Target, an HTH LytTR-type domain-containing protein from Rikenellaceae: MGKYLVIETTASLLRIPLESLVYVKAEGNYSRIFTVLDVVKGSKGTLVTYKLGWIHNSLSDVIGDVESKTIVRAGKSHIINLDFVSEINISQQTLALSDCDRFNVVLSDGLSREVLKALKSALGNDNND

Starting design, a minibinder of 63 residues: NDDGYMSEEELIEDFKSWLLALDNGEASDEKKEFIQEVVDLLEQQGPKNPEIIELVKKLKKKL

Predicted starting complex, target first:
Amino acid sequence: MGKYLVIETTASLLRIPLESLVYVKAEGNYSRIFTVLDVVKGSKGTLVTYKLGWIHNSLSDVIGDVESKTIVRAGKSHIINLDFVSEINISQQTLALSDCDRFNVVLSDGLSREVLKALKSALGNDNND
Amino acid sequence: NDDGYMSEEELIEDFKSWLLALDNGEASDEKKEFIQEVVDLLEQQGPKNPEIIELVKKLKKKL
Repeated sequence: MGKYLVIETTASLLRIPLESLVYVKAEGNYSRIFTVLDVVKGSKGTLVTYKLGWIHNSLSDVIGDVESKTIVRAGKSHIINLDFVSEINISQQTLALSDCDRFNVVLSDGLSREVLKALKSALGNDNND
Repeated sequence: NDDGYMSEEELIEDFKSWLLALDNGEASDEKKEFIQEVVDLLEQQGPKNPEIIELVKKLKKKL
């Protein structure tokens, strides 16, 4: 029943449950996908010959309204699962992604203060009381 | 634009650029590791384009 990011290459089919998708980072015209297992083990993410925008569009095709507000493009170089965001530090230009004591990853490269402010606003608006 | 799969033309242009950088000693260790990753990915895929096959072979020799 769960939803998946599905990436087909010539030799393989990659199926990633959306709840396990932590972030995607662009490396030039290539994308690197980081799952919970990757960040827990400290493994390199999976490199694919799909551009970041393609991955974002593919996610949009398979996710519902709630997940589309949860898994978002952050600037030119990231897709972030906001359910894992634990800290946005504008002054240090860092974004912490974590899940209790399972993992803690701090991202800094390619995340401008403008992008981080937009993420902060998105999370604040979703928690509006 | 970033909406699509990388075309064969885009791959060829990357590979030619990387060969030049490797030949000139201008690729960092991190860049070499990335190039190796892409080469390995393409070998797994079994490319059919002869130009891509040849460029992959050349890159392997330079890495």

The site centres on the target's Tyr30 loop and the stretch from Leu47 to Trp54. The binder's N-terminal loop runs along that stretch, making backbone hydrogen bonds, while its first two helices gather around target Tyr30. Acidic binder side chains pair with target Arg32, Lys44, Lys51 and Arg73. All structures here are computed models, and the binding outcomes are predictions drawn from them, not measurements.

## Round 1: Leu20

Per the model, changing binder Leu20 to Ala moves binding neither up nor down relative to the starting design. Neither side chain makes lasting contact with the target from this spot in helix 1, which probably explains the indifference. Leucine stays.

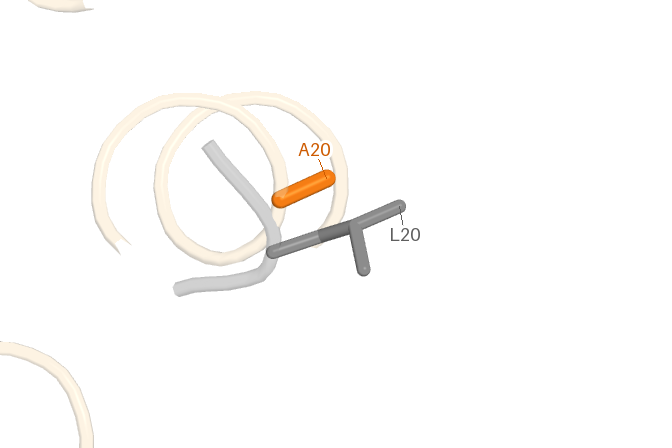
Leu20 to Ala, with the old side chain gray and the new one orange; target residues, blue in close-ups, are too distant to appear here. Here and below, any dashes link polar atoms that lie close in one sampled model; only those that persist from model to model count as bonds in the text.

## Round 2: Asp2 and Asp3

Changing binder Asp2 to Gln and Asp3 to Ile leaves the predicted association about where it started. In the N-terminal loop, Asp2 lies against target Lys51 and Gly53, bonds through its backbone to Gly53 and Trp54, and forms a salt bridge with Arg73. Gln2 gives this up and only grazes target Thr10. Ile3, however, rests against target Trp54, which Asp3 hardly reaches. The new hydrophobic contact may offset the lost polar ones. Neither substitution is kept.

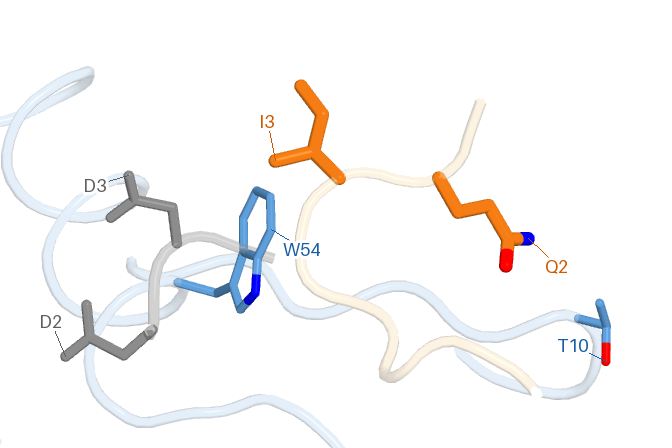
Asp2 to Gln and Asp3 to Ile, with the old binder laid onto the new pose, beside target Thr10 and Trp54.

## Round 3: Tyr5 and Leu41

The variant with binder Tyr5 to Glu and Leu41 to Val is predicted to bind better than the starting design. In the loop, Tyr5 hydrogen-bonds to target Thr49 and leans on Thr49 and Tyr50; Glu5 retains only the Tyr50 contact. In helix 2, Leu41 meets target Val48, whereas the smaller Val41 just brushes target Leu47 and Thr49. These sparser contacts do not explain the gain, and neither substitution can be credited alone. Both are carried forward.

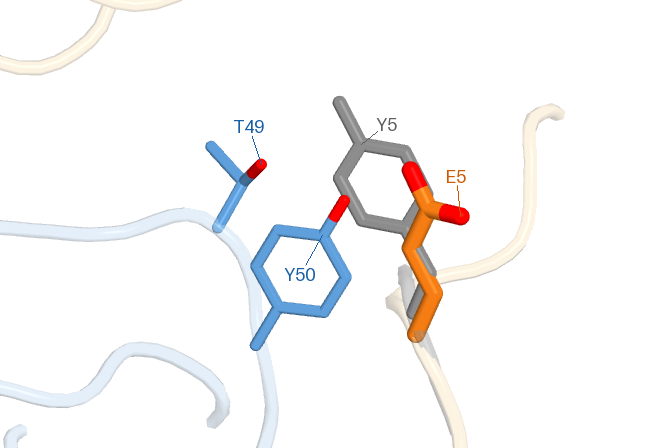
Tyr5 to Glu, with target Thr49 and Tyr50.

## Round 4: Gly4

After Gly4 to Thr, the binder is expected to hold the target more tightly than the best design so far does. This loop position keeps its backbone hydrogen bond with target Lys51, and neighbouring binder Glu5 gains a hydrogen bond to target Tyr50. Threonine allows fewer backbone conformations than glycine, so it may steady the loop in its bound shape. Thr4 is kept.

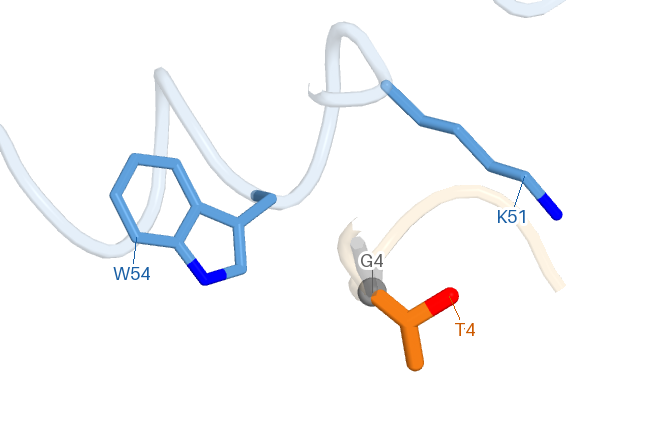
Gly4 to Thr, with target Lys51 and Trp54.

## Round 5: Thr4

With binder Thr4 changed to Ser, modelled binding stays level with the best design so far. The backbone bond to target Lys51 persists. Threonine's extra methyl group therefore seems dispensable, and the advantage over glycine may come from something both residues offer, such as a less flexible backbone or a hydroxyl. Thr4 remains.

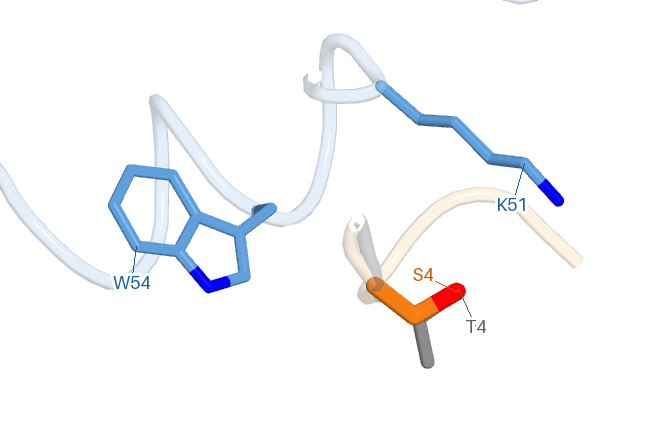
Thr4 to Ser, with target Lys51 and Trp54.

## Round 6: Met6 and Leu11

Relative to the best design so far, changing binder Met6 to Val and Leu11 to His strengthens the predicted association. In the loop, Val6 preserves methionine's contacts with target Asn29, Tyr30, Thr49 and Lys51, including the backbone bond to Thr49. In helix 1, Leu11 simply rests on target Tyr30, while His11 also hydrogen-bonds to it and reaches target Thr49.

Elsewhere, binder Asp14 shifts its hydrogen bond from target Tyr30 to Asn29, binder Val38 meets target Leu47, and binder Gln45 gains a backbone hydrogen bond with target Thr10. Binder Glu5 loses its bond to target Tyr50. Histidine's polar ring plausibly suits a tyrosine, which offers both a ring and a hydroxyl, but neither substitution is tested alone. Both are carried forward.

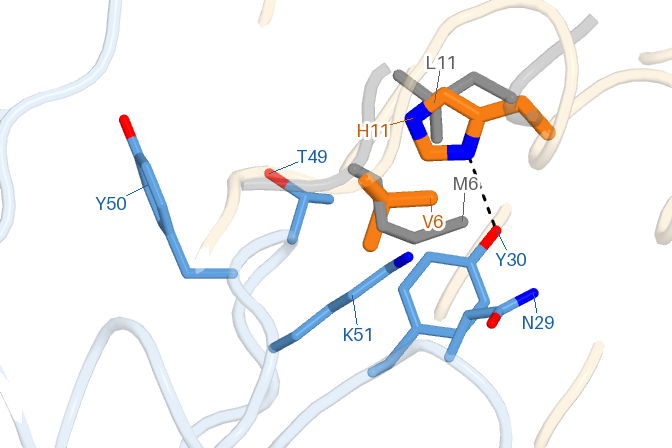
Met6 to Val and Leu11 to His, with target Asn29, Tyr30, Thr49, Tyr50 and Lys51.

## Round 7: Asp3 and Ser17

The variant with binder Asp3 to Asn and Ser17 to Lys is predicted to bind about as well as the best design so far. Asn3 skims target Gly53, Trp54 and Asn57 just as aspartate does, and position 17 in helix 1 has no stable target partner either way. Both charge changes seem too peripheral to matter, and neither is kept.

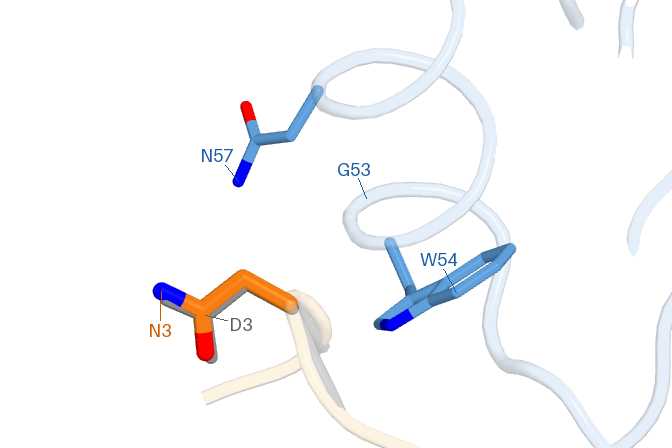
Asp3 to Asn, with target Gly53, Trp54 and Asn57.

## Round 8: Glu43 and Gln44

After Glu43 to Gln and Gln44 to Ala in helix 2, the binder's modelled hold is about as tight as that of the best design so far. Position 43 does not engage the target in either form. Binder Gln44 lightly touches target Ala11 and Ser12, and alanine still grazes Ala11, so trimming it probably removes little of value. Both substitutions are set aside.

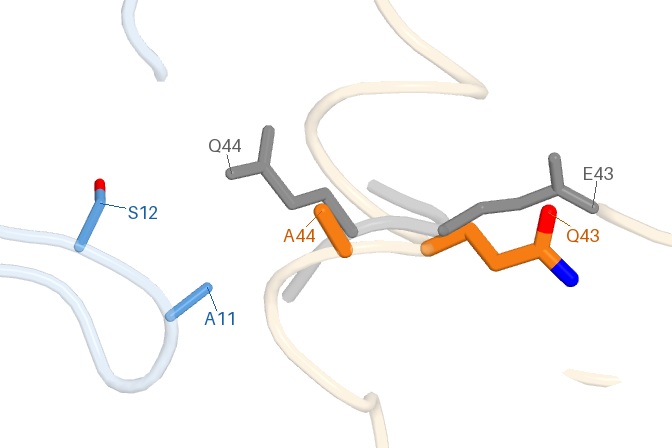
Gln44 to Ala and Glu43 to Gln, with target Ala11 and Ser12.

## Round 9: Asp3 and Leu59

Per the model, changing binder Asp3 to Asn and Leu59 to Thr neither raises nor lowers binding against the best design so far. Asn3 keeps the same glancing contacts, and position 59 in helix 3 has no lasting ones before or after. Binder Glu5 and Asp14 regain hydrogen bonds to target Tyr50 and Tyr30 respectively, while binder Val6 and Val38 lose contact with target Lys51 and Leu47. These shifts may cancel out. The design is left as it is.

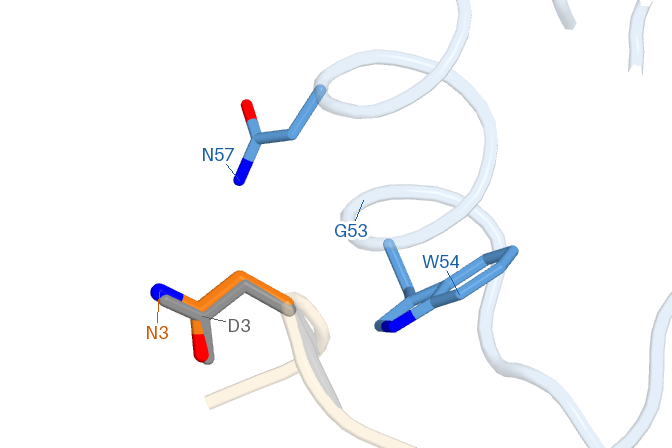
Asp3 to Asn, beside target Gly53, Trp54 and Asn57.

## Round 10: Asp3

On its own, binder Asp3 to Asn does not alter the predicted association relative to the best design so far. Both side chains sit at the fringe of target Gly53, Trp54 and Asn57. Because the swap removes a charge while preserving size, it suggests that the charge here contributes little. Asp3 stays.

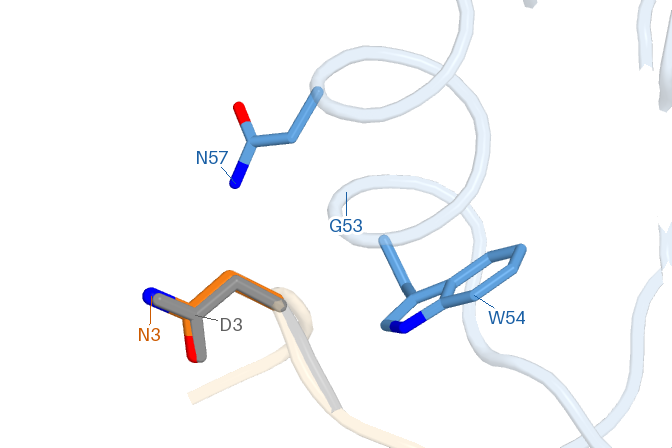
Asp3 to Asn, near target Gly53, Trp54 and Asn57.

## Round 11: Asp3 and Glu51

The variant with binder Asp3 to Asn and Glu51 to Lys is computed to bind on a par with the best design so far. The faint contacts at position 3 are unchanged. Binder position 51, in helix 3, finds no steady partner with either charge, which likely explains why the reversal is tolerated. Neither substitution is adopted.

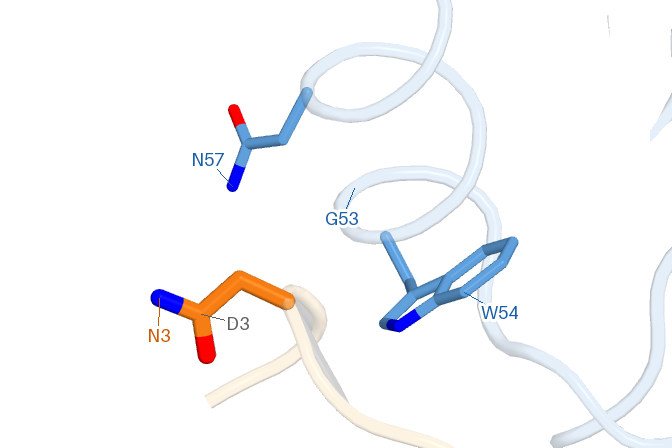
Asp3 to Asn, alongside target Gly53, Trp54 and Asn57.

## Round 12: Val6 and Asp14

After Val6 to Thr and Asp14 to Trp, the binder is predicted to hold on far more loosely than the best design so far does. Thr6 still meets target Tyr30 and bonds to the backbone of Asn29, but loses valine's other packing and its backbone bond to target Thr49. In helix 1, Trp14 replaces a hydrogen bond to target Asn29 with bulk against Gly28, Asn29 and Tyr30.

Binder His11 and Trp18 lose their packing against target Thr49 and Tyr30 respectively, and a salt bridge from binder Glu33 to target Lys44 disappears. New contacts from binder Glu37 and Val41 to target Leu47 do not compensate. The large indole may crowd the target loop, or the added hydroxyl may pull the binder's loop out of place. Both substitutions are dropped.

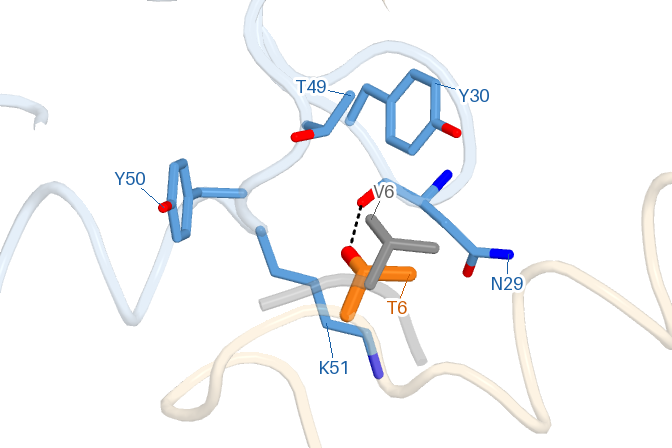
Val6 to Thr, with target Asn29, Tyr30, Thr49, Tyr50 and Lys51.

## Round 13: Phe34 and Glu37

With binder Phe34 to Leu and Glu37 to Trp, both in helix 2, modelled binding falls below that of the best design so far. Phe34 spans target Glu27, Tyr30 and Leu47, whereas leucine reaches only Glu27. Trp37 spreads over target Arg32 and Lys44 through Leu47, but cannot form glutamate's salt bridges with Arg32 and Lys44. The cost may lie in lost aromatic packing, lost charge pairing or both. Neither substitution is kept.

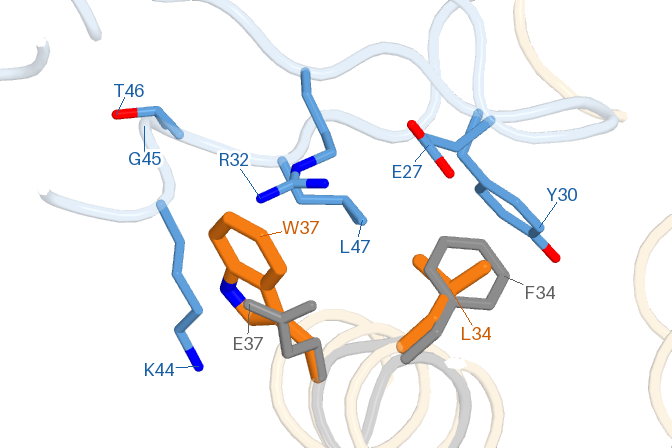
Glu37 to Trp and Phe34 to Leu, with target Glu27, Tyr30, Arg32 and Lys44 through Leu47.

## Round 14: Glu10 and Glu37

Relative to the best design so far, changing binder Glu10 to Leu and Glu37 to Asp leaves the predicted association much the same. Position 10 in helix 1 trades a salt bridge with target Lys51 for packing against Asn29. Asp37, though shorter, still pairs with target Arg32 and Lys44, suggesting that charge matters more than reach. Binder Val41 gains contact with target Leu47 as binder Val6 loses it with target Lys51. Both glutamates stay.

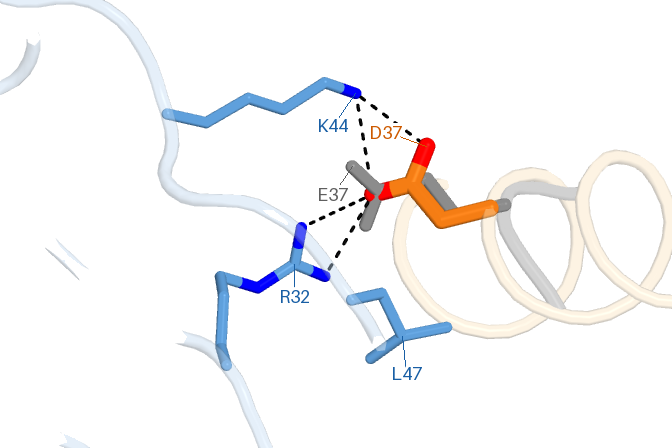
Glu37 to Asp, with target Arg32, Lys44 and Leu47.

## Round 15: Asp14 and Glu37

The variant with binder Asp14 to Pro and Glu37 to Asp is predicted to bind far worse than the best design so far. Asp37 again keeps its salt bridges, but Pro14 loses the hydrogen bond to target Asn29 and makes no stable contact instead. Binder Thr4 loses its backbone bond to target Lys51, and binder Val6 and His11 no longer pack against target Thr49.

Since Asp37 is tolerated in round 14, albeit with a different partner, proline is the likelier cause. Lacking a backbone amide hydrogen, it may distort helix 1 and displace the preceding loop. Both substitutions are discarded.

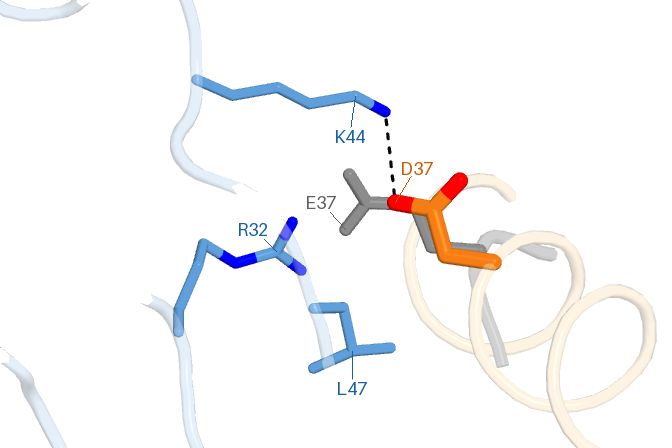
Glu37 to Asp, beside target Arg32, Lys44 and Leu47.

## Round 16: Glu33 and Lys62

After Glu33 to Asp and Lys62 to Glu, the binder is expected to hold on about as tightly as the best design so far. In helix 2, the shorter Asp33 loses the salt bridge to target Lys44, while position 62 in helix 3 stays unengaged. Binder Glu37, which gains contact with target Leu47, still pairs with that lysine and may make the lost bridge redundant. Neither substitution is retained.

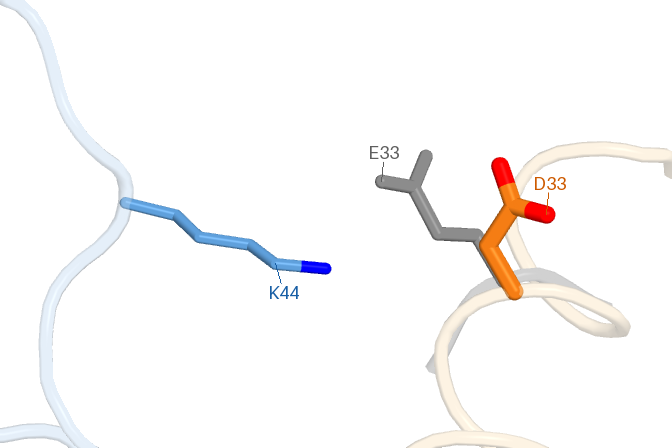
Glu33 to Asp, with target Lys44.

## The final design and what the target wants

The best design overall comes from round 6: NDDTEVSEEEHIEDFKSWLLALDNGEASDEKKEFIQEVVDVLEQQGPKNPEIIELVKKLKKKL

It carries Gly4 to Thr, Tyr5 to Glu, Met6 to Val, Leu11 to His and Leu41 to Val. It is predicted to bind far better than the starting design, and its interface is modelled with confidence.

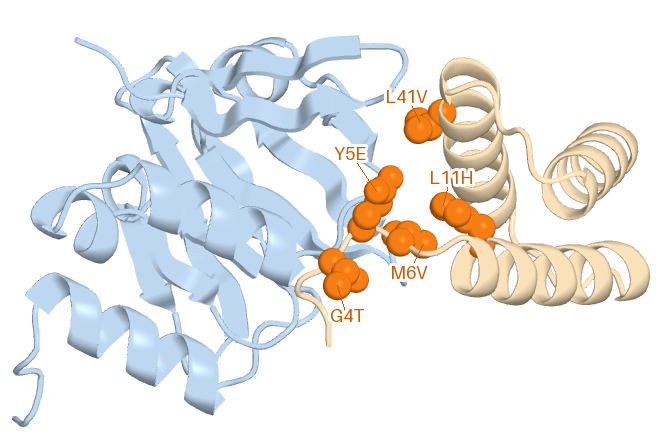
The final complex, with the target pale blue, the binder pale orange and side chains that differ from the start as orange spheres.

The predictions favor a binder whose N-terminal loop pairs its backbone with target Thr49, Lys51, Gly53 and Trp54. Binder position 4 does better with threonine or serine than with glycine. Glu5 with Val41, and Val6 with His11, are favored as pairs, with their individual shares unknown. Binder Asp2 adds a salt bridge to target Arg73, although it can be replaced when position 3 becomes isoleucine.

Around target Tyr30, the favored arrangement combines hydrophobic packing from binder Val6, Trp18, Phe34 and Val38 with a hydrogen-bonding histidine at 11. A small polar aspartate at binder position 14 serves target Asn29, and either acid at position 37 suits target Arg32 and Lys44. The salt bridges from binder positions 10 and 33 appear more negotiable, and positions 3, 17, 20, 43, 44, 51, 59 and 62 tolerate the substitutions tried.

The combinations to avoid in the binder are Pro14 with Asp37, Trp14 with Thr6 and, less severely, Leu34 with Trp37. The predictions favor preserving the loop's backbone pairing, the enclosure of target Tyr30 and the acid at binder position 37 over adding bulk at their expense.